A glutamate, wedged between a proline and a leucine, places a negative charge among the mostly nonpolar loops of this site. The target is a MIP18 family-like domain-containing protein from the Terrabacteria group, and the binder is an antibody Fv.

Target sequence: MLSVTRFLAPGTETAQLREELRSVIDPELGIDIVSLGLVYGVELNGRVAAVVMTTTTPACPLGEYLTDEVRRVLVESGAVDRVEVVITHAPAWSADMMSAETKQAFGW

Starting design: VH: EVQLVQSGAEVKKPGSSVKVSCKASGGTFNNYAISWVRQAPGQGLEWMGGIITILGIANYAQKFQGRVTITADESTSTAYMELSSLRSEDTAVYYCARRNILGNDPSLSWGQGTLVTVSS VL: NFMLTQPHSVSESPGKTVTISCTRSSGSIRRSFVYWYQQRPGSAPTTVIYRNSERPSGVPDRFSGSIDSSSNSASLTISGLKTEDEADYYCQSLDLSTRSYVFGGGTKLTVL

This is the structural model for those sequences.
Amino acid sequence: MLSVTRFLAPGTETAQLREELRSVIDPELGIDIVSLGLVYGVELNGRVAAVVMTTTTPACPLGEYLTDEVRRVLVESGAVDRVEVVITHAPAWSADMMSAETKQAFGW
Amino acid sequence: EVQLVQSGAEVKKPGSSVKVSCKASGGTFNNYAISWVRQAPGQGLEWMGGIITILGIANYAQKFQGRVTITADESTSTAYMELSSLRSEDTAVYYCARRNILGNDPSLSWGQGTLVTVSS
Amino acid sequence: NFMLTQPHSVSESPGKTVTISCTRSSGSIRRSFVYWYQQRPGSAPTTVIYRNSERPSGVPDRFSGSIDSSSNSASLTISGLKTEDEADYYCQSLDLSTRSYVFGGGTKLTVL
Repeated sequence: MLSVTRFLAPGTETAQLREELRSVIDPELGIDIVSLGLVYGVELNGRVAAVVMTTTTPACPLGEYLTDEVRRVLVESGAVDRVEVVITHAPAWSADMMSAETKQAFGW
Repeated sequence: EVQLVQSGAEVKKPGSSVKVSCKASGGTFNNYAISWVRQAPGQGLEWMGGIITILGIANYAQKFQGRVTITADESTSTAYMELSSLRSEDTAVYYCARRNILGNDPSLSWGQGTLVTVSS
Repeated sequence: NFMLTQPHSVSESPGKTVTISCTRSSGSIRRSFVYWYQQRPGSAPTTVIYRNSERPSGVPDRFSGSIDSSSNSASLTISGLKTEDEADYYCQSLDLSTRSYVFGGGTKLTVL
């Protein structure tokens, strides 16, 4: 089981896996989870990807839905055989995380 | 308690444009998604588009692409919808609706509606 | 794109139960959440069900929502009907492919 602290050192392959996660769409907002700032990190260990992500609040019922979609998208990409998803609220998500991720993704 | 107050009714001629405002009070403006929905007389609800306020990025229904512009001004907590090249079929009540993206209850809060009448 | 189809009108007596259907034309009803809105004449809509089956604060528990994958539909059920329930009801879901909200055509509920 990968720890959360190992997540913070992404490589080129993990950047590609992170881009795959843009096909996971929040079913209420219609925006991908990367642009929403929900993806804190992606790490690859052999054929296993570890994804650390959050929801907009700890009580959000979307966690299982999004976790299942993350696993499906990454396995279907062919790059990994298994995905471990960790939901964390440390740090707690804030709306500013949307802005930072969007700026980074779009060069803003 | 969140309230959305929209600008007043407008009478417009075909071919002109209208810009409807939607001012939010209460809550943090950046925590919301704003949608614009219209309703022609005797008809159902029709989604026109929306904006995630902190991103400033709008998305539009295909029917209105090219005629509608949705913007948000964080400093005044106000969203805007501008519809151009107006036709008589655009006569409707235009609603703004706000969804809190941080809450367990993502229910829409609706503005009071703005009647736009397009007549010659 | 998909459509959401609702019956044009339904009616039932006070105290009874009514169910309003909302059928998705293509793709699974489970791909995104279904919301239900009530609109009384001359008023803005209000939410009565979010996320398929949840009630906002202040909505009586006689309002309930459900999803049926086999018929590819959602349902709003109102039990113990009261005359104040007379209104138009709209279902709404998100089309993930276009990132566009889709409303059903609306159902006029008459309480006789």

All structures and effects on binding here are inferred by computation, not measured. Binder residues are marked HC (heavy chain) or LC (light chain) and numbered sequentially along each chain. Every variant is made from, and compared with, the best design so far: the incumbent.

## Variant 1

What follows from combining HC N to I at position 31, I to M at 101 and L to S at 102 with LC F to N at 33?

Result: The variant is predicted to bind more weakly. In CDR-H3, HC I101 and HC L102 lie against target W93, while LC F33 covers target P27, E28 and L62. The variant cannot be placed reliably, so lost nonpolar packing is only a plausible cause.

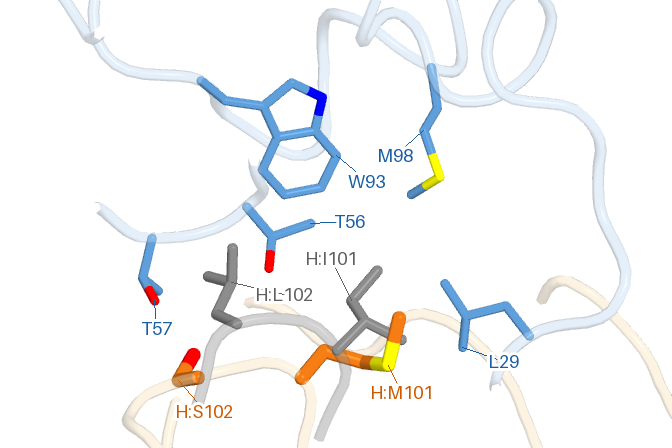
HC I to M at position 101 and L to S at 102, laid onto the earlier pose, with old side chains gray, new ones orange, and target residues including L29 and W93 blue. Each close-up shows one of several predicted models, with close polar atoms joined by dashes; some don't hold up in repeat predictions, and the text doesn't count them.

## Variant 2

Can CDR-H3 accept HC I to Q at position 101?

Result: A weaker binder is expected. The isoleucine nestles against target L29 and W93, and its backbone hydrogen-bonds to target T56. Glutamine yields no dependable model, but a polar amide probably suits those greasy neighbours poorly.

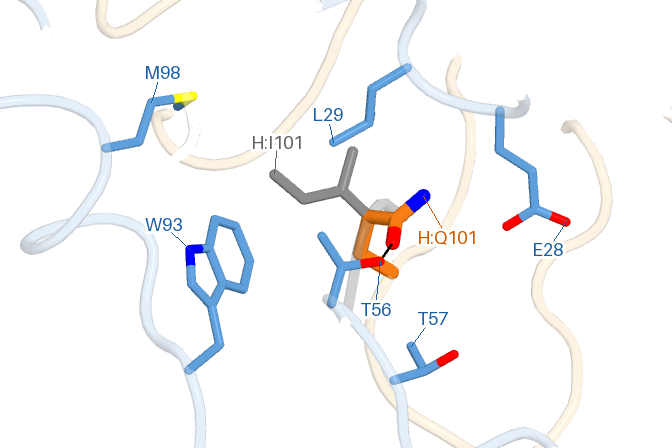
HC I to Q at position 101, with target L29, T56 and W93.

## Variant 3

How do LC R to E at position 31, F to I at 33, R to G at 51 and Y to M at 101 fare together?

Result: Predicted binding is far weaker. In the incumbent, LC R31 pairs with target E69, while LC F33, LC R51 and LC Y101 hold target E28 by packing, a salt bridge and a hydrogen bond to its backbone. The replacements probably forfeit much of this, though their placement is uncertain and none can be blamed alone.

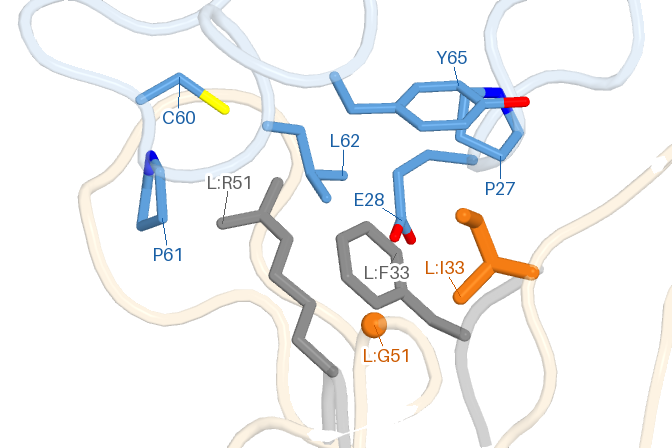
LC F to I at position 33 and R to G at 51, with target P27, E28, P61 and L62.

## Variant 4

What about HC N to V at position 104, in CDR-H3?

Result: The substitution is predicted to be harmless, with no clear gain, so the incumbent stays. A hydrogen bond to target T57 gives way to packing against target A59, apparently an even trade.

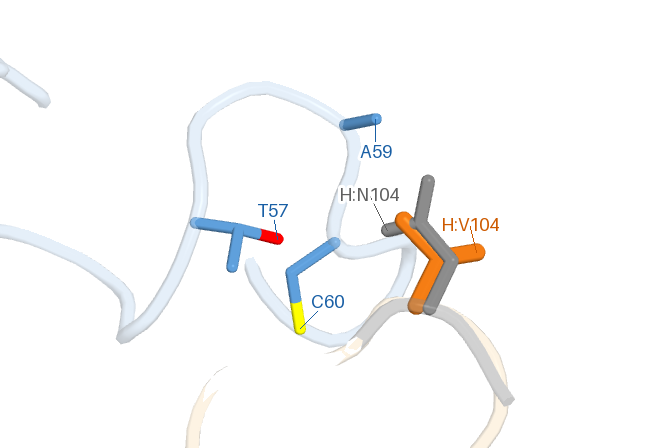
HC N to V at position 104, with target T57, A59 and C60.

## Variant 5

Further along that loop, what does HC P to R at position 106 do?

Result: This variant is expected to be a much stronger binder and becomes the incumbent. Proline merely rests against target E28. Arginine keeps that contact and adds a salt bridge to it and a hydrogen bond to target T56, which likely explains the gain. Other contacts adjust: HC N59 now bonds to the backbone of target G30, while HC I101 loses its bond to target T56.

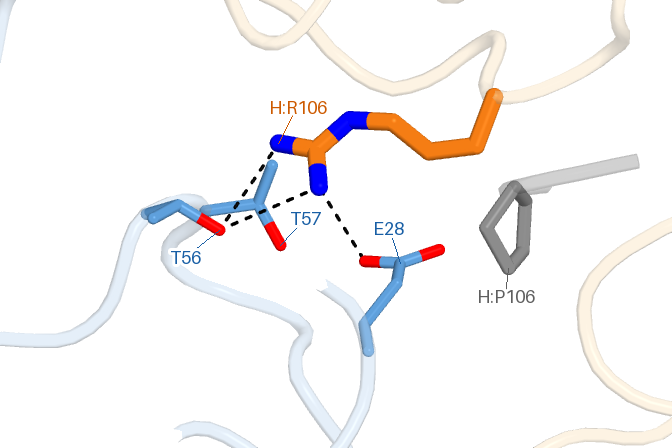
HC P to R at position 106, with target E28, T56 and T57.

## Variant 6

How does the site respond to LC Y to K at position 35, in CDR-L1?

Result: The variant is predicted to bind far more weakly. Tyrosine both presses against target E28 and hydrogen-bonds to it. Lysine finds no lasting partner, and some CDR-H2 contacts vanish too. A complementary charge seems no replacement for a well-placed ring and hydroxyl.

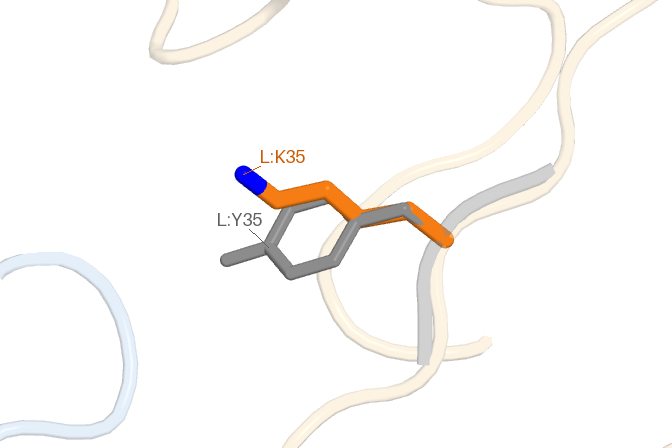
LC Y to K at position 35, with the old binder laid onto the new pose.

## Variant 7

In CDR-L3, what comes of LC R to N at position 99?

Result: The change is predicted to be very harmful. The arginine lies against target I25, which the shorter asparagine may not reach. No trustworthy structure emerges, and that contact hardly explains so large a loss.

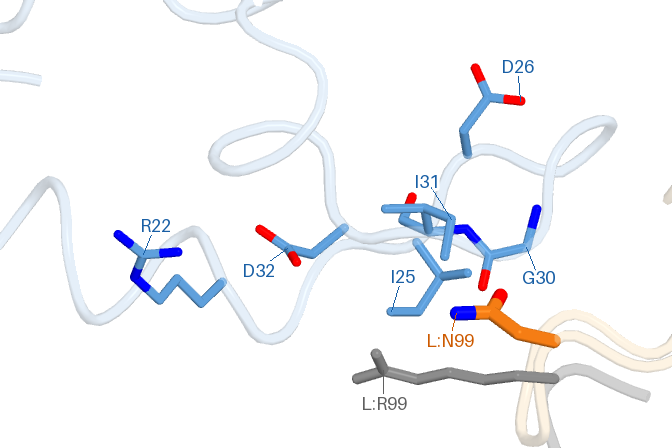
LC R to N at position 99, laid onto the earlier pose, with target I25, D26, G30 and D32.

## Variant 8

And HC R to E at position 99, in CDR-H3?

Result: A much weaker binder is expected. The arginine only grazes target E28 and L29, but glutamate sets a negative charge beside target E28, suggesting repulsion. A residue with little direct contact can still matter through its charge.

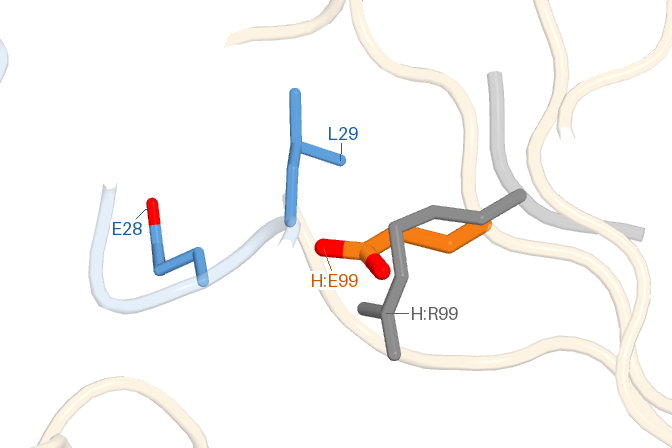
HC R to E at position 99, with target E28 and L29.

## Variant 9

What happens with LC R to A at position 51, in CDR-L2?

Result: This variant is predicted to bind more weakly. Arginine forms a salt bridge with target E28 and a hydrogen bond with target T57. Alanine touches only target P61, and the binder shifts. New CDR-H2 contacts with target A95 and W108 apparently fail to compensate.

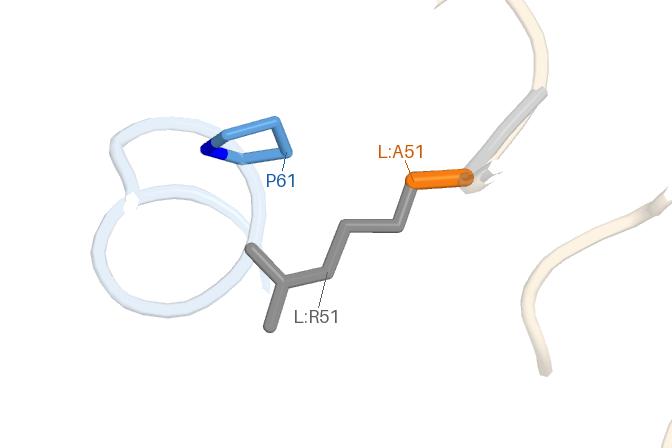
LC R to A at position 51, with the old binder laid onto the new pose beside target P61.

## Variant 10

How does HC N to E at position 104 compare?

Result: It is predicted to be harmful. Asparagine now only brushes target T57. Glutamate packs against that residue, but LC R51 loses its packing on target E28. Since valine is tolerated here, the added negative charge is a reasonable suspect.

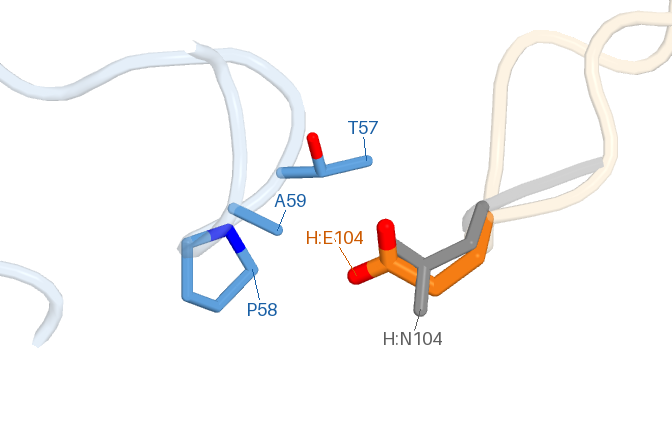
HC N to E at position 104, with target T57, P58 and A59.

## Variant 11

What is the effect of LC L to T at position 96, in CDR-L3?

Result: The variant is predicted to bind more tightly and takes over as incumbent. Leucine touches target I25, P27 and Y65, whereas the smaller, more polar threonine keeps only I25 and P27. These contacts do not explain the gain.

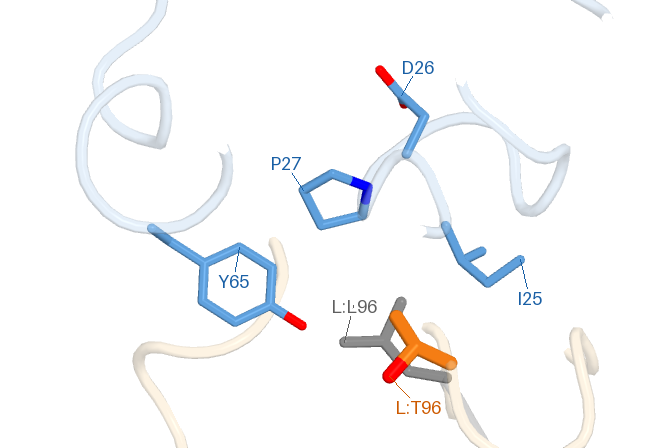
LC L to T at position 96, with target I25, P27 and Y65.

## Variant 12

What if HC G to T at position 103 joins LC R to W at 31, T to L at 96 and R to Y at 99?

Result: Far weaker binding is predicted. The set undoes the preceding gain and puts bulky rings where arginines meet target Y65 and I25. Losing LC R99 echoes variant 7, but with no reliable model the causes cannot be separated.

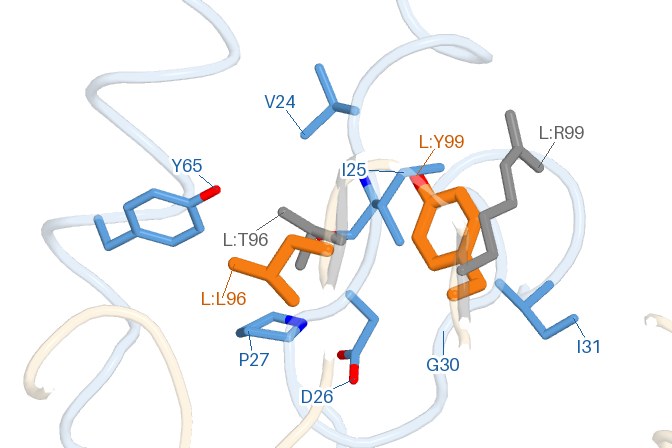
LC R to Y at position 99 and T to L at 96, laid onto the earlier pose, with target I25, P27 and Y65.

## Variant 13

Where does HC R to K at position 106 leave the design?

Result: It is expected to be a weaker binder. Lysine still lies against target E28 but makes neither the salt bridge nor the hydrogen bond to target T56. Arginine's longer reach and forked tip probably let it serve both partners at once.

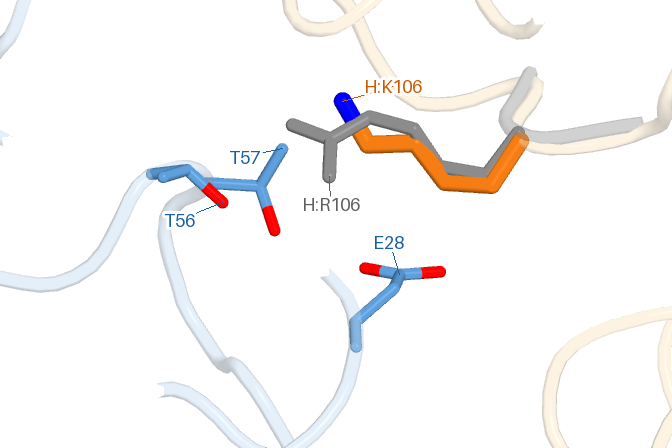
HC R to K at position 106, with target E28, T56 and T57.

## Variant 14

What do HC G to A at position 103 and N to D at 104 bring alongside LC S to Y at 32 and F to Y at 33?

Result: Together they are predicted to be very harmful. Both HC positions lose their faint touch on target T57, and LC Y32 only skims target P27, where serine packs. LC Y33 keeps the phenylalanine's partners. Crowding in CDR-L1 or the new negative charge could be responsible, but neither is isolated.

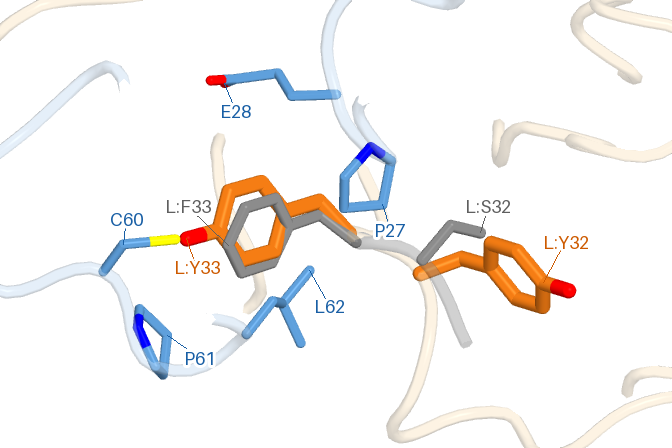
LC F to Y at position 33 and S to Y at 32, with target P27, E28, P61 and L62.

## Variant 15

How about HC T to P at position 53, L to V at 102 and G to S at 103, with LC R to Y at 31?

Result: A stronger binder is expected, and the whole set passes into the incumbent. HC V102 keeps target W93 and trades target S94 for A95. LC Y31 lies against target Y65 as the arginine does, now pairing aromatic side chains. As before, HC position 53 has no stable contact and HC position 103 scarcely reaches target T57. Better packing is possible, but no single substitution earns the credit.

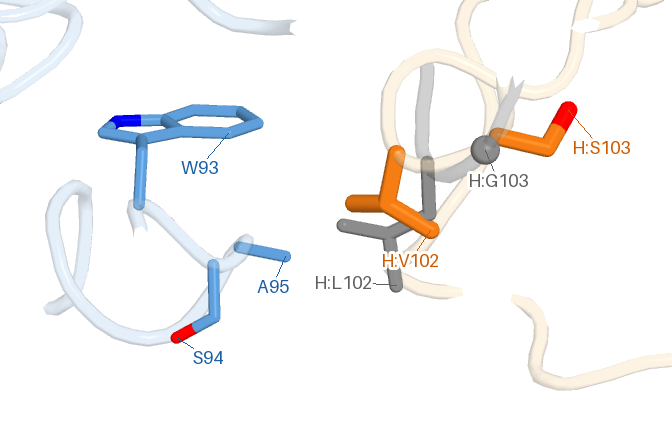
HC L to V at position 102 and G to S at 103, with target W93, S94 and A95.

## Variant 16

What does LC Y to R at position 35 do?

Result: The variant is predicted to bind more weakly. Arginine makes only glancing contact with target E28, losing tyrosine's hydrogen bond and packing, and HC I101 slips off target W93. As with lysine, fit appears to outweigh charge here.

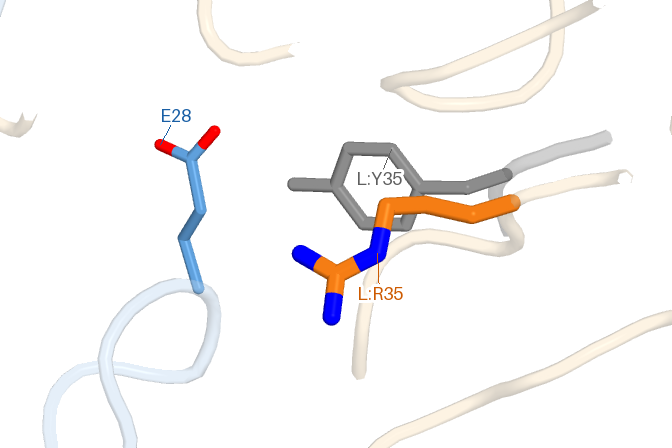
LC Y to R at position 35, with target E28.

## What the target wants

Variant 15 is the best overall and is predicted to bind far more tightly than the start. It carries HC P53, V102, S103 and R106, with LC Y31 and T96.

Final design: VH: EVQLVQSGAEVKKPGSSVKVSCKASGGTFNNYAISWVRQAPGQGLEWMGGIIPILGIANYAQKFQGRVTITADESTSTAYMELSSLRSEDTAVYYCARRNIVSNDRSLSWGQGTLVTVSS VL: NFMLTQPHSVSESPGKTVTISCTRSSGSIRYSFVYWYQQRPGSAPTTVIYRNSERPSGVPDRFSGSIDSSSNSASLTISGLKTEDEADYYCQSLDTSTRSYVFGGGTKLTVL

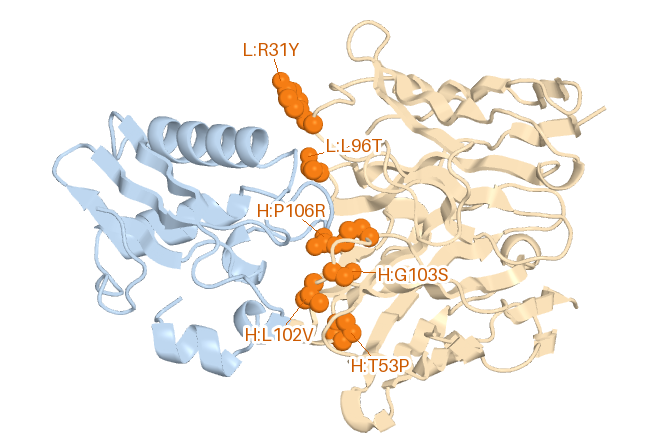
The final complex, with the target pale blue, the binder pale orange and side chains that differ from the start as orange spheres.

Above all, the predictions favor surrounding target E28. Arginines at HC 106 and LC 51 supply salt bridges and also bond to target T56 and T57, respectively. LC Y35 adds a hydrogen bond and packing, supported by LC F33 and by LC Y101 at the glutamate's backbone.

Around that centre, they favor nonpolar side chains: HC I101 and HC V102 against target W93, with the untested HC I52, I54 and L55 covering target M98. Beside target I25, they prefer arginine at LC 99 and threonine over leucine at LC 96.

They disfavor glutamate at HC 99 or 104, glutamine at HC 101, lysine at HC 106, and either lysine or arginine at LC 35. Positive charge appears to help where the side chain's shape also fits the site.